# Designing a minibinder for a Halanaeroarchaeum signal transduction protein

The target is a signal transduction protein from Halanaeroarchaeum, possibly a single domain of it.

Target sequence: MAQLTLRDVMTREFVGVSPSDTVVGAVRLIREEGGYNAVVLQGREPKGVLTAGDVLDALAAGEDVETRTVGDVMQTDAPSLSPDVDIGEAATTMLSTDSDVVLVNGDDGLLGIVTARELARYTWGRTNRSDQRPDELNEELGEQTATATEEYSTQSICEVCGSLSHDLVNVNGQLLCPDCREV

Starting binder: SIARAIIEEAARVRRETGDAERIFEIVREGVLRGHLDLMDFLEAIQHIPMGPLRLQAVKVYKEARNN

Backbone model:
């Protein structure tokens, strides 16, 4: 039953803005950093999140984003979850709350964030039966069965030690966890 | 801690004068000397008004982290 947790997948280098910042200024910072959202902080305390959807909603409502503040537009109800929560539970929470971002809080404050976009990477192996990278292991005639026919969950069993792991690699036809493949 | 002192000095300058360039220099020096982790930095730059100086501070932090 080993599963990836938010600690394993969260982004620790997130963009921060404050509630008093203008929406336009915050958007410029977010896009300069290459992202689509920011954590809204007052001091060290997360007050909410600002997402691309929030900005689109403000524009659609006819709001003047040059004068409106982040505090006026932000979501204050973004989920806050423990780093020990598994990614499946986090995905369920995101769907049930219609949220694109989860704050990951520990005992001493904000540790990171997880986006729905980032979680999609970890559900991919379950539903994608093809090896998306042409495998160097397809040199044998028998490996044509490795295309699209094997479905991996976000958690599978290491064939050497029997541990559940989210990070299994096929080595010579065996699924190995990081410990068993020497990395 | 040194990080806390930097944050509090930035807050003091914001409160007493509002001198954004002075606040930027306080934060920039803290970044270049390696005194601010991400959360310390994010707290400190809240005292820089959003605009070119705030964006410049983020660039300074990003370059220092990459070196």
């Amino acid at each position: 039953m080993a599963q990836l947790t938010l600690r394993d997948v969260m982004t620790r280098e997130f963009v921060g803005v404050s509630p008093s910042d203008t929406v336009v200024g915050a958007v410029r910072l977010i896009r300069e950093e290459g992202g689509y959202n920011a954590v809204v902080l007052q001091g060290r305390e997360p007050k909410g999140v600002l997402t691309a959807g929030d900005v689109l909603d403000a524009l659609a409502a006819g709001e003047d984003v040059e004068t409106r503040t982040v505090g006026d537009v932000m979501q204050t109800d973004a989920p806050s979850l423990s780093p020990d929560v598994d990614i499946g539970e986090a995905a369920t929470t995101m769907l049930s709350t219609d949220s694109d971002v989860v704050l990951v809080n520990g005992d001493d404050g904000l540790l990171g964030i997880v986006t729905a976009r980032e979680l999609a990477r970890y559900t991919w192996g379950r539903t994608n039966r093809s090896d998306q990278r042409p495998d160097e292991l397809n040199e044998e005639l028998g490996e044509q069965t490795a295309t699209a026919t094997e479905e991996y969950s976000t958690q599978s069993i290491c064939e050497v030690c029997g541990s559940l792991s989210h990070d299994l690699v096929n080595v010579n036809g065996q699924l190995l966890c990081p410990d068993c493949r020497e990395v | 801690s040194i990080a806390r002192a930097i944050i509090e000095e930035a807050a003091r300058v914001r409160r007493e004068t509002g001198d954004a360039e002075r606040i930027f220099e306080i934060v920039r020096e803290g970044v270049l000397r390696g005194h601010l982790d991400l959360m310390d930095f994010l707290e400190a730059i809240q005292h820089i008004p959003m605009g070119p100086l705030r964006l410049q501070a983020v660039k300074v932090y990003k370059e220092a982290r990459n070196n």

Every structure and binding outcome described here is computed rather than measured.

## M50L

Binder Met50 lies in a loop and rests against target Asp21 and Gly25. Swapping it for leucine sharply worsens predicted binding. The design finds no reliable placement on the target, perhaps because branched leucine lacks methionine's reach and flexibility. The starting design remains the parent, the best design so far and the one on which the next swap is made.

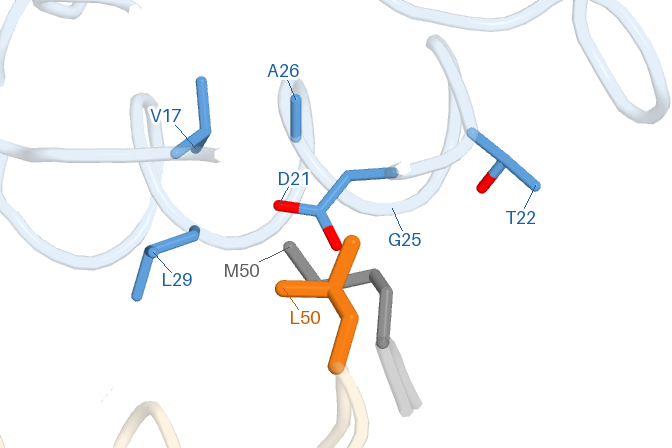
M50L near target Asp21, Gly25 and Leu29, with the old side chain gray, the new one orange and target residues blue. These views use one predicted model apiece and draw its polar contacts as dashes; a bond that most other predictions lack is treated as absent in the text.

## K59Y

Binder Lys59, in helix 4, lies against target Glu32 and forms a salt bridge with it. Introducing K59Y greatly decreases predicted affinity. Tyrosine only grazes Glu32 and Glu33, and other contacts shift, with binder Val58 leaving target Leu29. A neutral ring probably suits this acidic patch poorly.

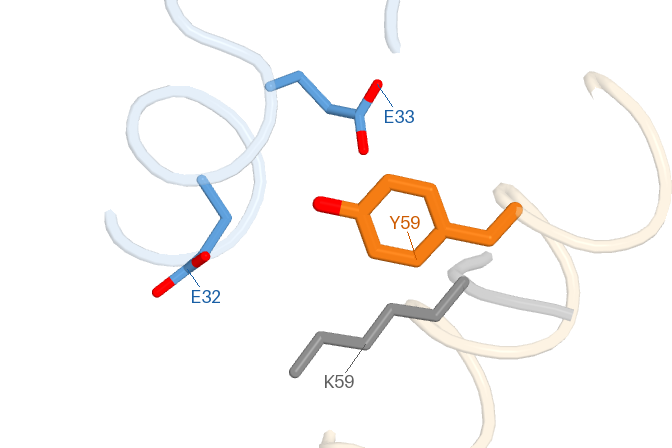
K59Y beside target Glu32 and Glu33.

## L42S

Binder Leu42, in helix 3, sits against target Phe14, Gly16 and Leu41. Modelled with the target, the L42S design appears to be a much weaker binder. Serine hardly reaches Phe14 or Leu41, and binder Gln46 loses its packing against target Gly43. Serine is probably too short to fill the site.

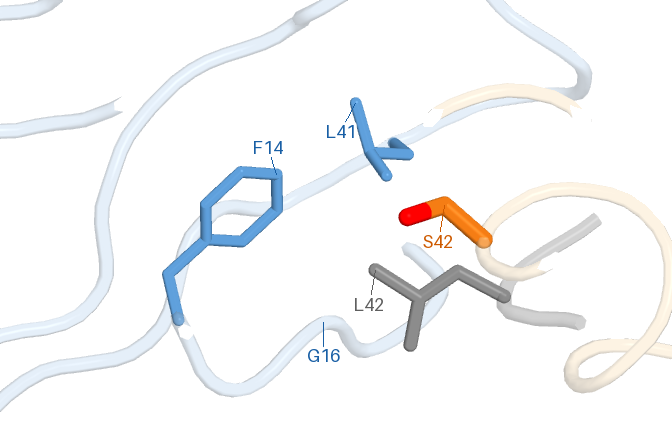
L42S with target Phe14, Gly16 and Leu41.

## Q46E

Binder Gln46, in helix 3, touches target Leu41 and hydrogen-bonds to the backbone of Gly43. Predicted binding of the Q46E design is severely impaired, and its position on the target becomes uncertain. Glutamate keeps glutamine's shape but adds a charge and cannot donate a hydrogen bond. Either difference could be responsible.

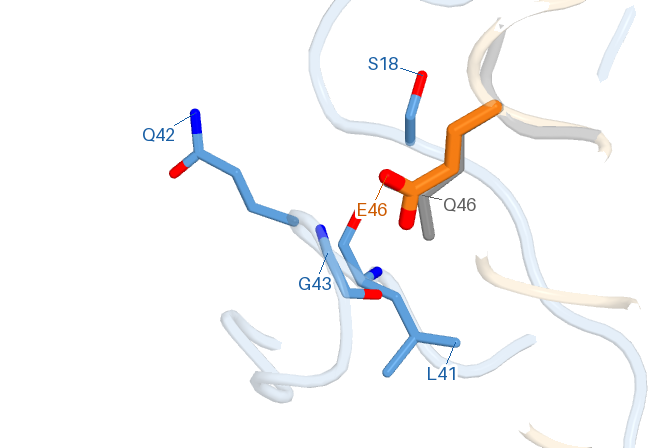
Q46E, laid onto the parent's pose, near target Ser18, Leu41 and Gly43.

## L42Q

This swap puts glutamine in place of binder Leu42, which contacts target Phe14, Gly16 and Leu41. Relative to the parent, L42Q is predicted to bind better. Glutamine still meets Phe14 and Leu41 and adds a hydrogen bond to the Phe14 backbone. It seems to supply the length serine lacks and a polar tip that leucine lacks. This design becomes the parent.

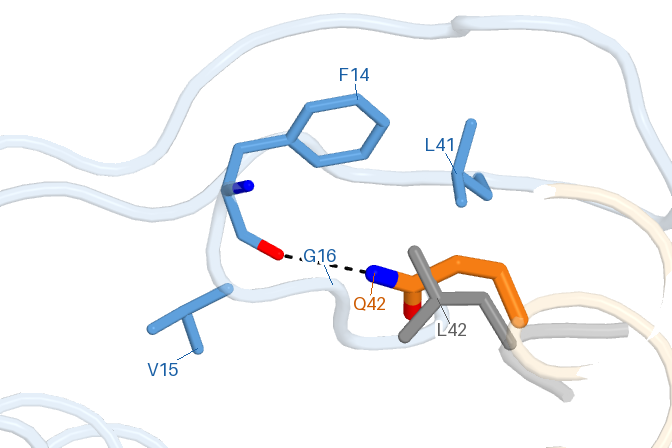
L42Q with target Phe14, Val15, Gly16 and Leu41.

## R4H

Binder Arg4, in helix 1, lies near the like-charged target Arg44. With R4H, predicted binding holds about level. Histidine makes no lasting contact with the target, so any repulsion it relieves is probably minor. The parent keeps Arg4.

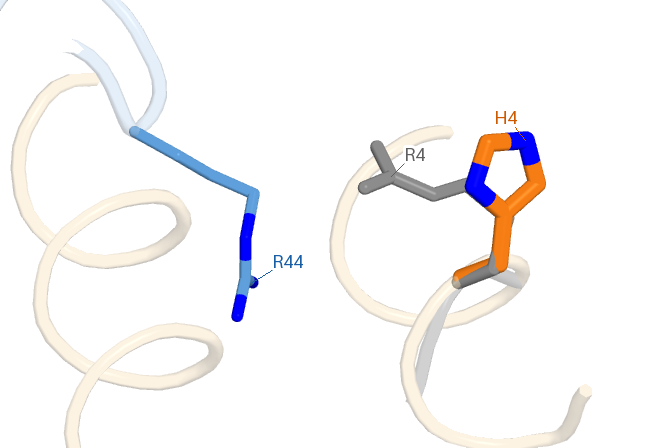
R4H and target Arg44.

## L55K

Binder Leu55, in helix 4, makes a hydrophobic contact with target Leu29. Introducing lysine lowers predicted affinity steeply, and no dependable bound arrangement emerges. The likely cost is placing a charge against a nonpolar side chain.

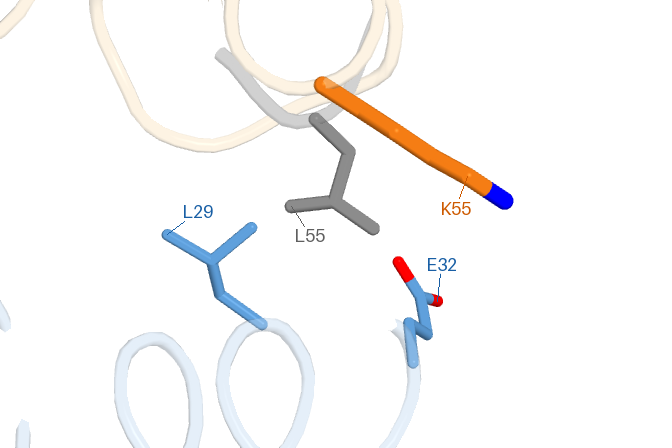
L55K near target Leu29 and Glu32.

## K62R

In the parent, binder Lys62 of helix 4 forms a salt bridge with target Glu33. In the modelled complex, the K62R design looks like a stronger binder. Arginine keeps the bridge and also lies against Glu33, although binder Gln46 loses touch with target Leu41. The broad guanidinium group may engage the glutamate more fully. The new parent carries L42Q and K62R.

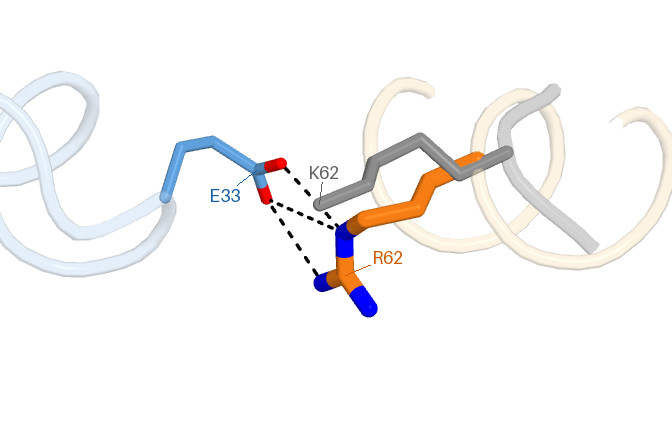
K62R beside target Glu33.

## M50H

Here histidine replaces binder Met50, the loop residue over target Asp21 and Gly25. Predicted binding is badly impaired, with no trustworthy pose for the complex. Like leucine, the polar ring may be unable to follow a surface that a slender chain fits.

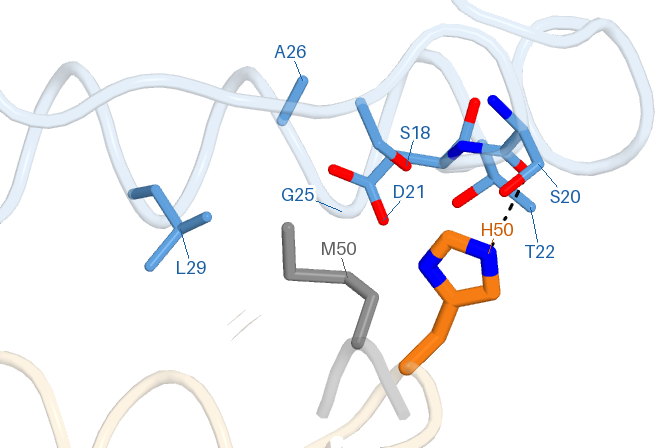
M50H near target Asp21, Gly25 and Leu29.

## R62S

Binder Arg62 both touches target Glu33 and pairs with its charge. Relative to the parent, R62S is expected to bind worse. Serine scarcely contacts Glu33, and a regained salt bridge between binder Lys59 and target Glu32 does not make up the difference. Together with lysine and arginine, serine suggests that position 62 needs length and positive charge. Arg62 stays.

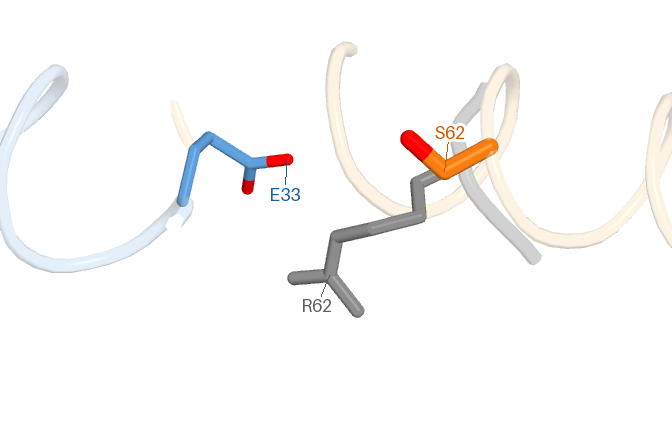
R62S beside target Glu33.

## E43Y

Binder Glu43, in helix 3, lies against target Gly43 and Arg44 and forms a salt bridge with the latter. With E43Y, computed binding worsens greatly. Tyrosine contacts Leu41 and Arg44, while binder Met50 gains target Leu29 and binder Leu38 loses target Phe14. The new packing apparently cannot replace the charge pair.

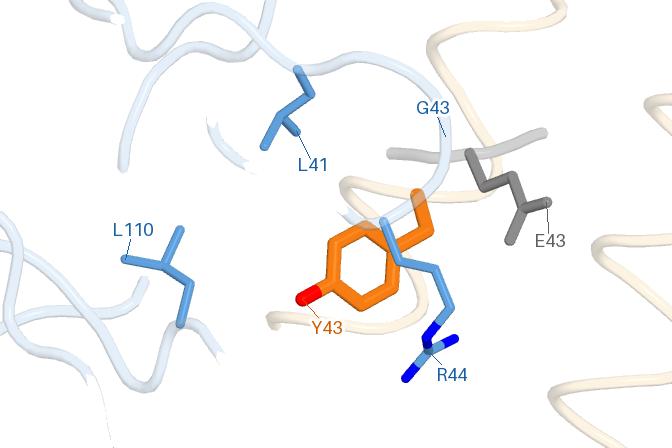
E43Y with target Leu41, Gly43 and Arg44.

## R54N

Binder Arg54, in helix 4, forms a salt bridge with target Asp21. Introducing R54N causes a large drop in predicted affinity and leaves the binder without a well-defined placement. Asparagine is short and neutral, so the missing bridge is a plausible cause.

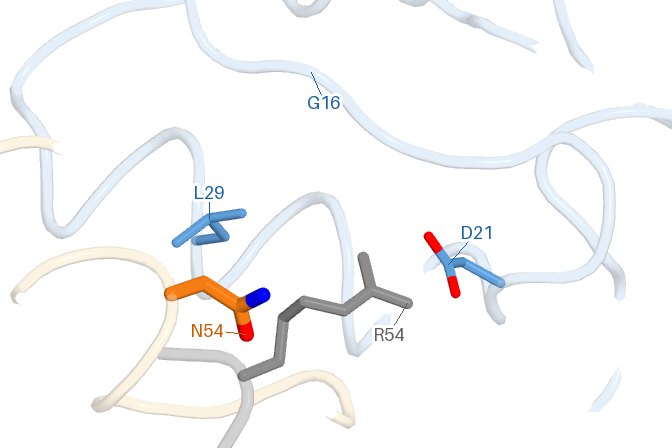
R54N near target Gly16, Asp21 and Leu29.

## Q42R

Binder Gln42 touches target Phe14 and Leu41 and hydrogen-bonds to the Phe14 backbone. Modelled with the target, Q42R appears to bind far more weakly, and no convincing pose results. Arginine may be too long or too charged for this site. With serine also disfavored, a medium-sized neutral residue seems to fit best.

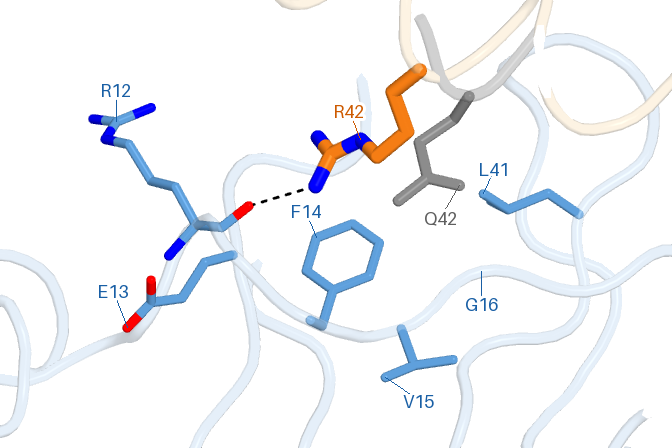
Q42R near target Glu13, Phe14, Gly16 and Leu41.

## L38I

Binder Leu38, in helix 3, rests on target Glu13 and Phe14. Predicted binding of the L38I design is essentially unchanged. Isoleucine keeps the Glu13 contact but gives up Phe14, suggesting that leucine's contact with that ring contributes little. The swap is not carried forward.

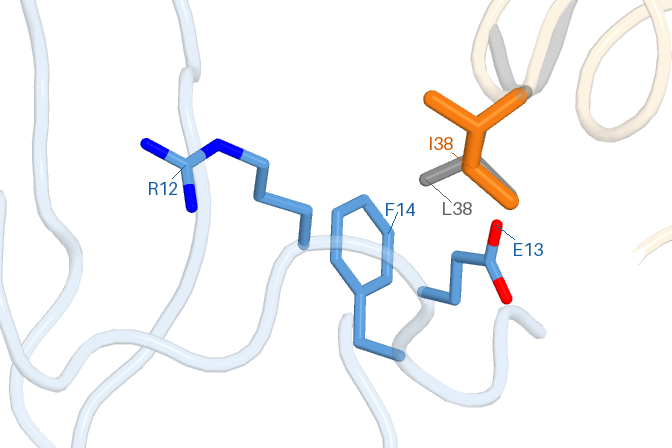
L38I with target Arg12, Glu13 and Phe14.

## M50F

This design places phenylalanine at binder Met50, which contacts target Asp21 and Gly25. Relative to the parent, M50F is predicted to bind far worse. The ring touches Gly25 but not Asp21. Leucine, histidine and phenylalanine all fare poorly, which points to a need for methionine's flexible, unbranched shape rather than hydrophobicity alone.

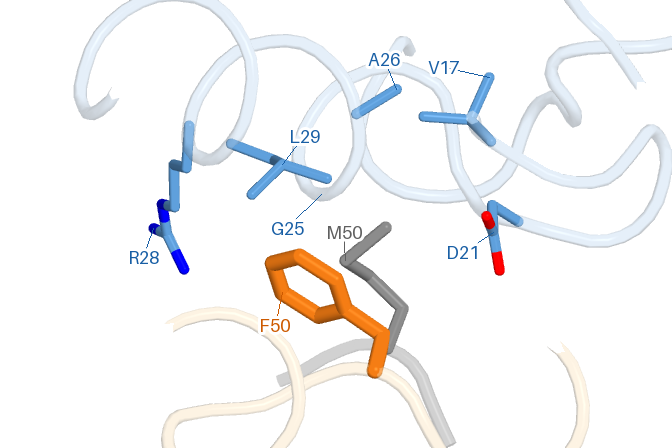
M50F near target Asp21, Gly25 and Leu29.

## M39W

In the parent, binder Met39 of helix 3 touches target Leu41 and Arg44. With M39W, predicted binding stays about the same. Tryptophan also reaches Phe14 and Leu110, but binder Gln42 stops packing against Phe14, and binder Glu43 against Arg44. These gains and losses may cancel. The parent keeps Met39.

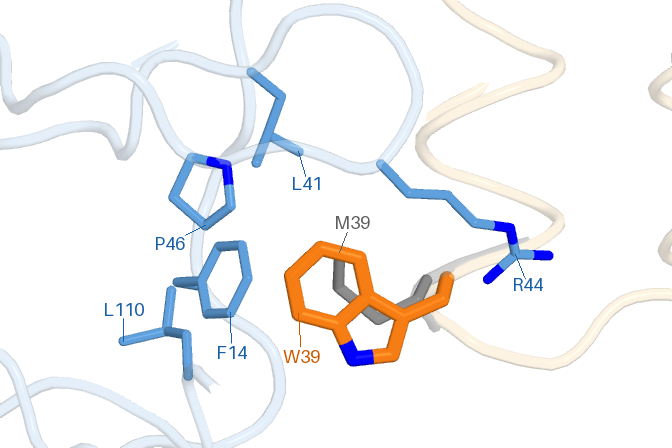
M39W with target Phe14, Leu41, Arg44 and Leu110.

## L38F

Phenylalanine now replaces binder Leu38, which lies on target Glu13 and Phe14. Introducing L38F increases predicted affinity. The ring keeps both contacts and extends to Arg12, and binder Tyr61 gains a hydrogen bond to Glu13. Binder Gln42 loses its packing and hydrogen bond with Phe14. The larger ring probably covers this target loop better than leucine or isoleucine, and the swap is kept.

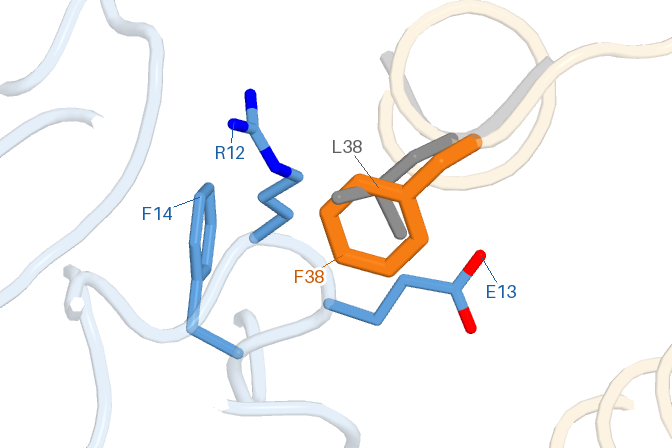
L38F with target Arg12, Glu13 and Phe14.

## The final design

The best design combines L42Q, K62R and L38F. It is predicted to bind far better than the starting design, and its interface is modelled with confidence.

Final binder: SIARAIIEEAARVRRETGDAERIFEIVREGVLRGHLDFMDFQEAIQHIPMGPLRLQAVKVYREARNN

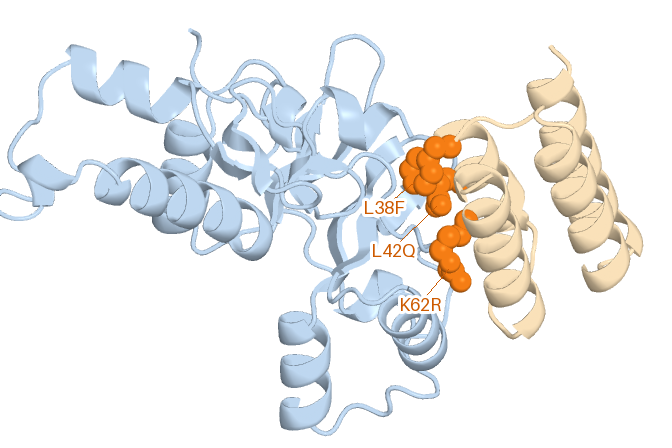
The whole final complex, with the target pale blue, the binder pale orange and side chains that differ from the start as orange spheres.

## What this target wants from a binder

The predictions favor an interface carried by binder helices 3 and 4 and the loop between them. In helix 3, they favor an aromatic ring at position 38, over target Arg12 to Phe14. Position 42 does best with glutamine, which in the final model touches target Leu41 and hydrogen-bonds to the backbone of Gly16. Position 43 prefers an acid facing target Arg44, and position 46 a neutral amide at the backbone of target Gly43.

In the loop, the predictions favor methionine at position 50, against target Asp21 and Gly25. In helix 4, they favor hydrophobic Leu55 against target Leu29, and long, positive side chains facing the target's acids: Arg54 for Asp21, Arg62 for Glu33, and Lys59 near Glu32, although that last bridge is absent from the final model.

The predictions disfavor removing these charges, introducing charge at binder positions 42, 46 or 55, shrinking position 42, and putting branched or ring-shaped side chains at position 50. Positions 4 and 39 appear more tolerant, though each is tested with only one swap.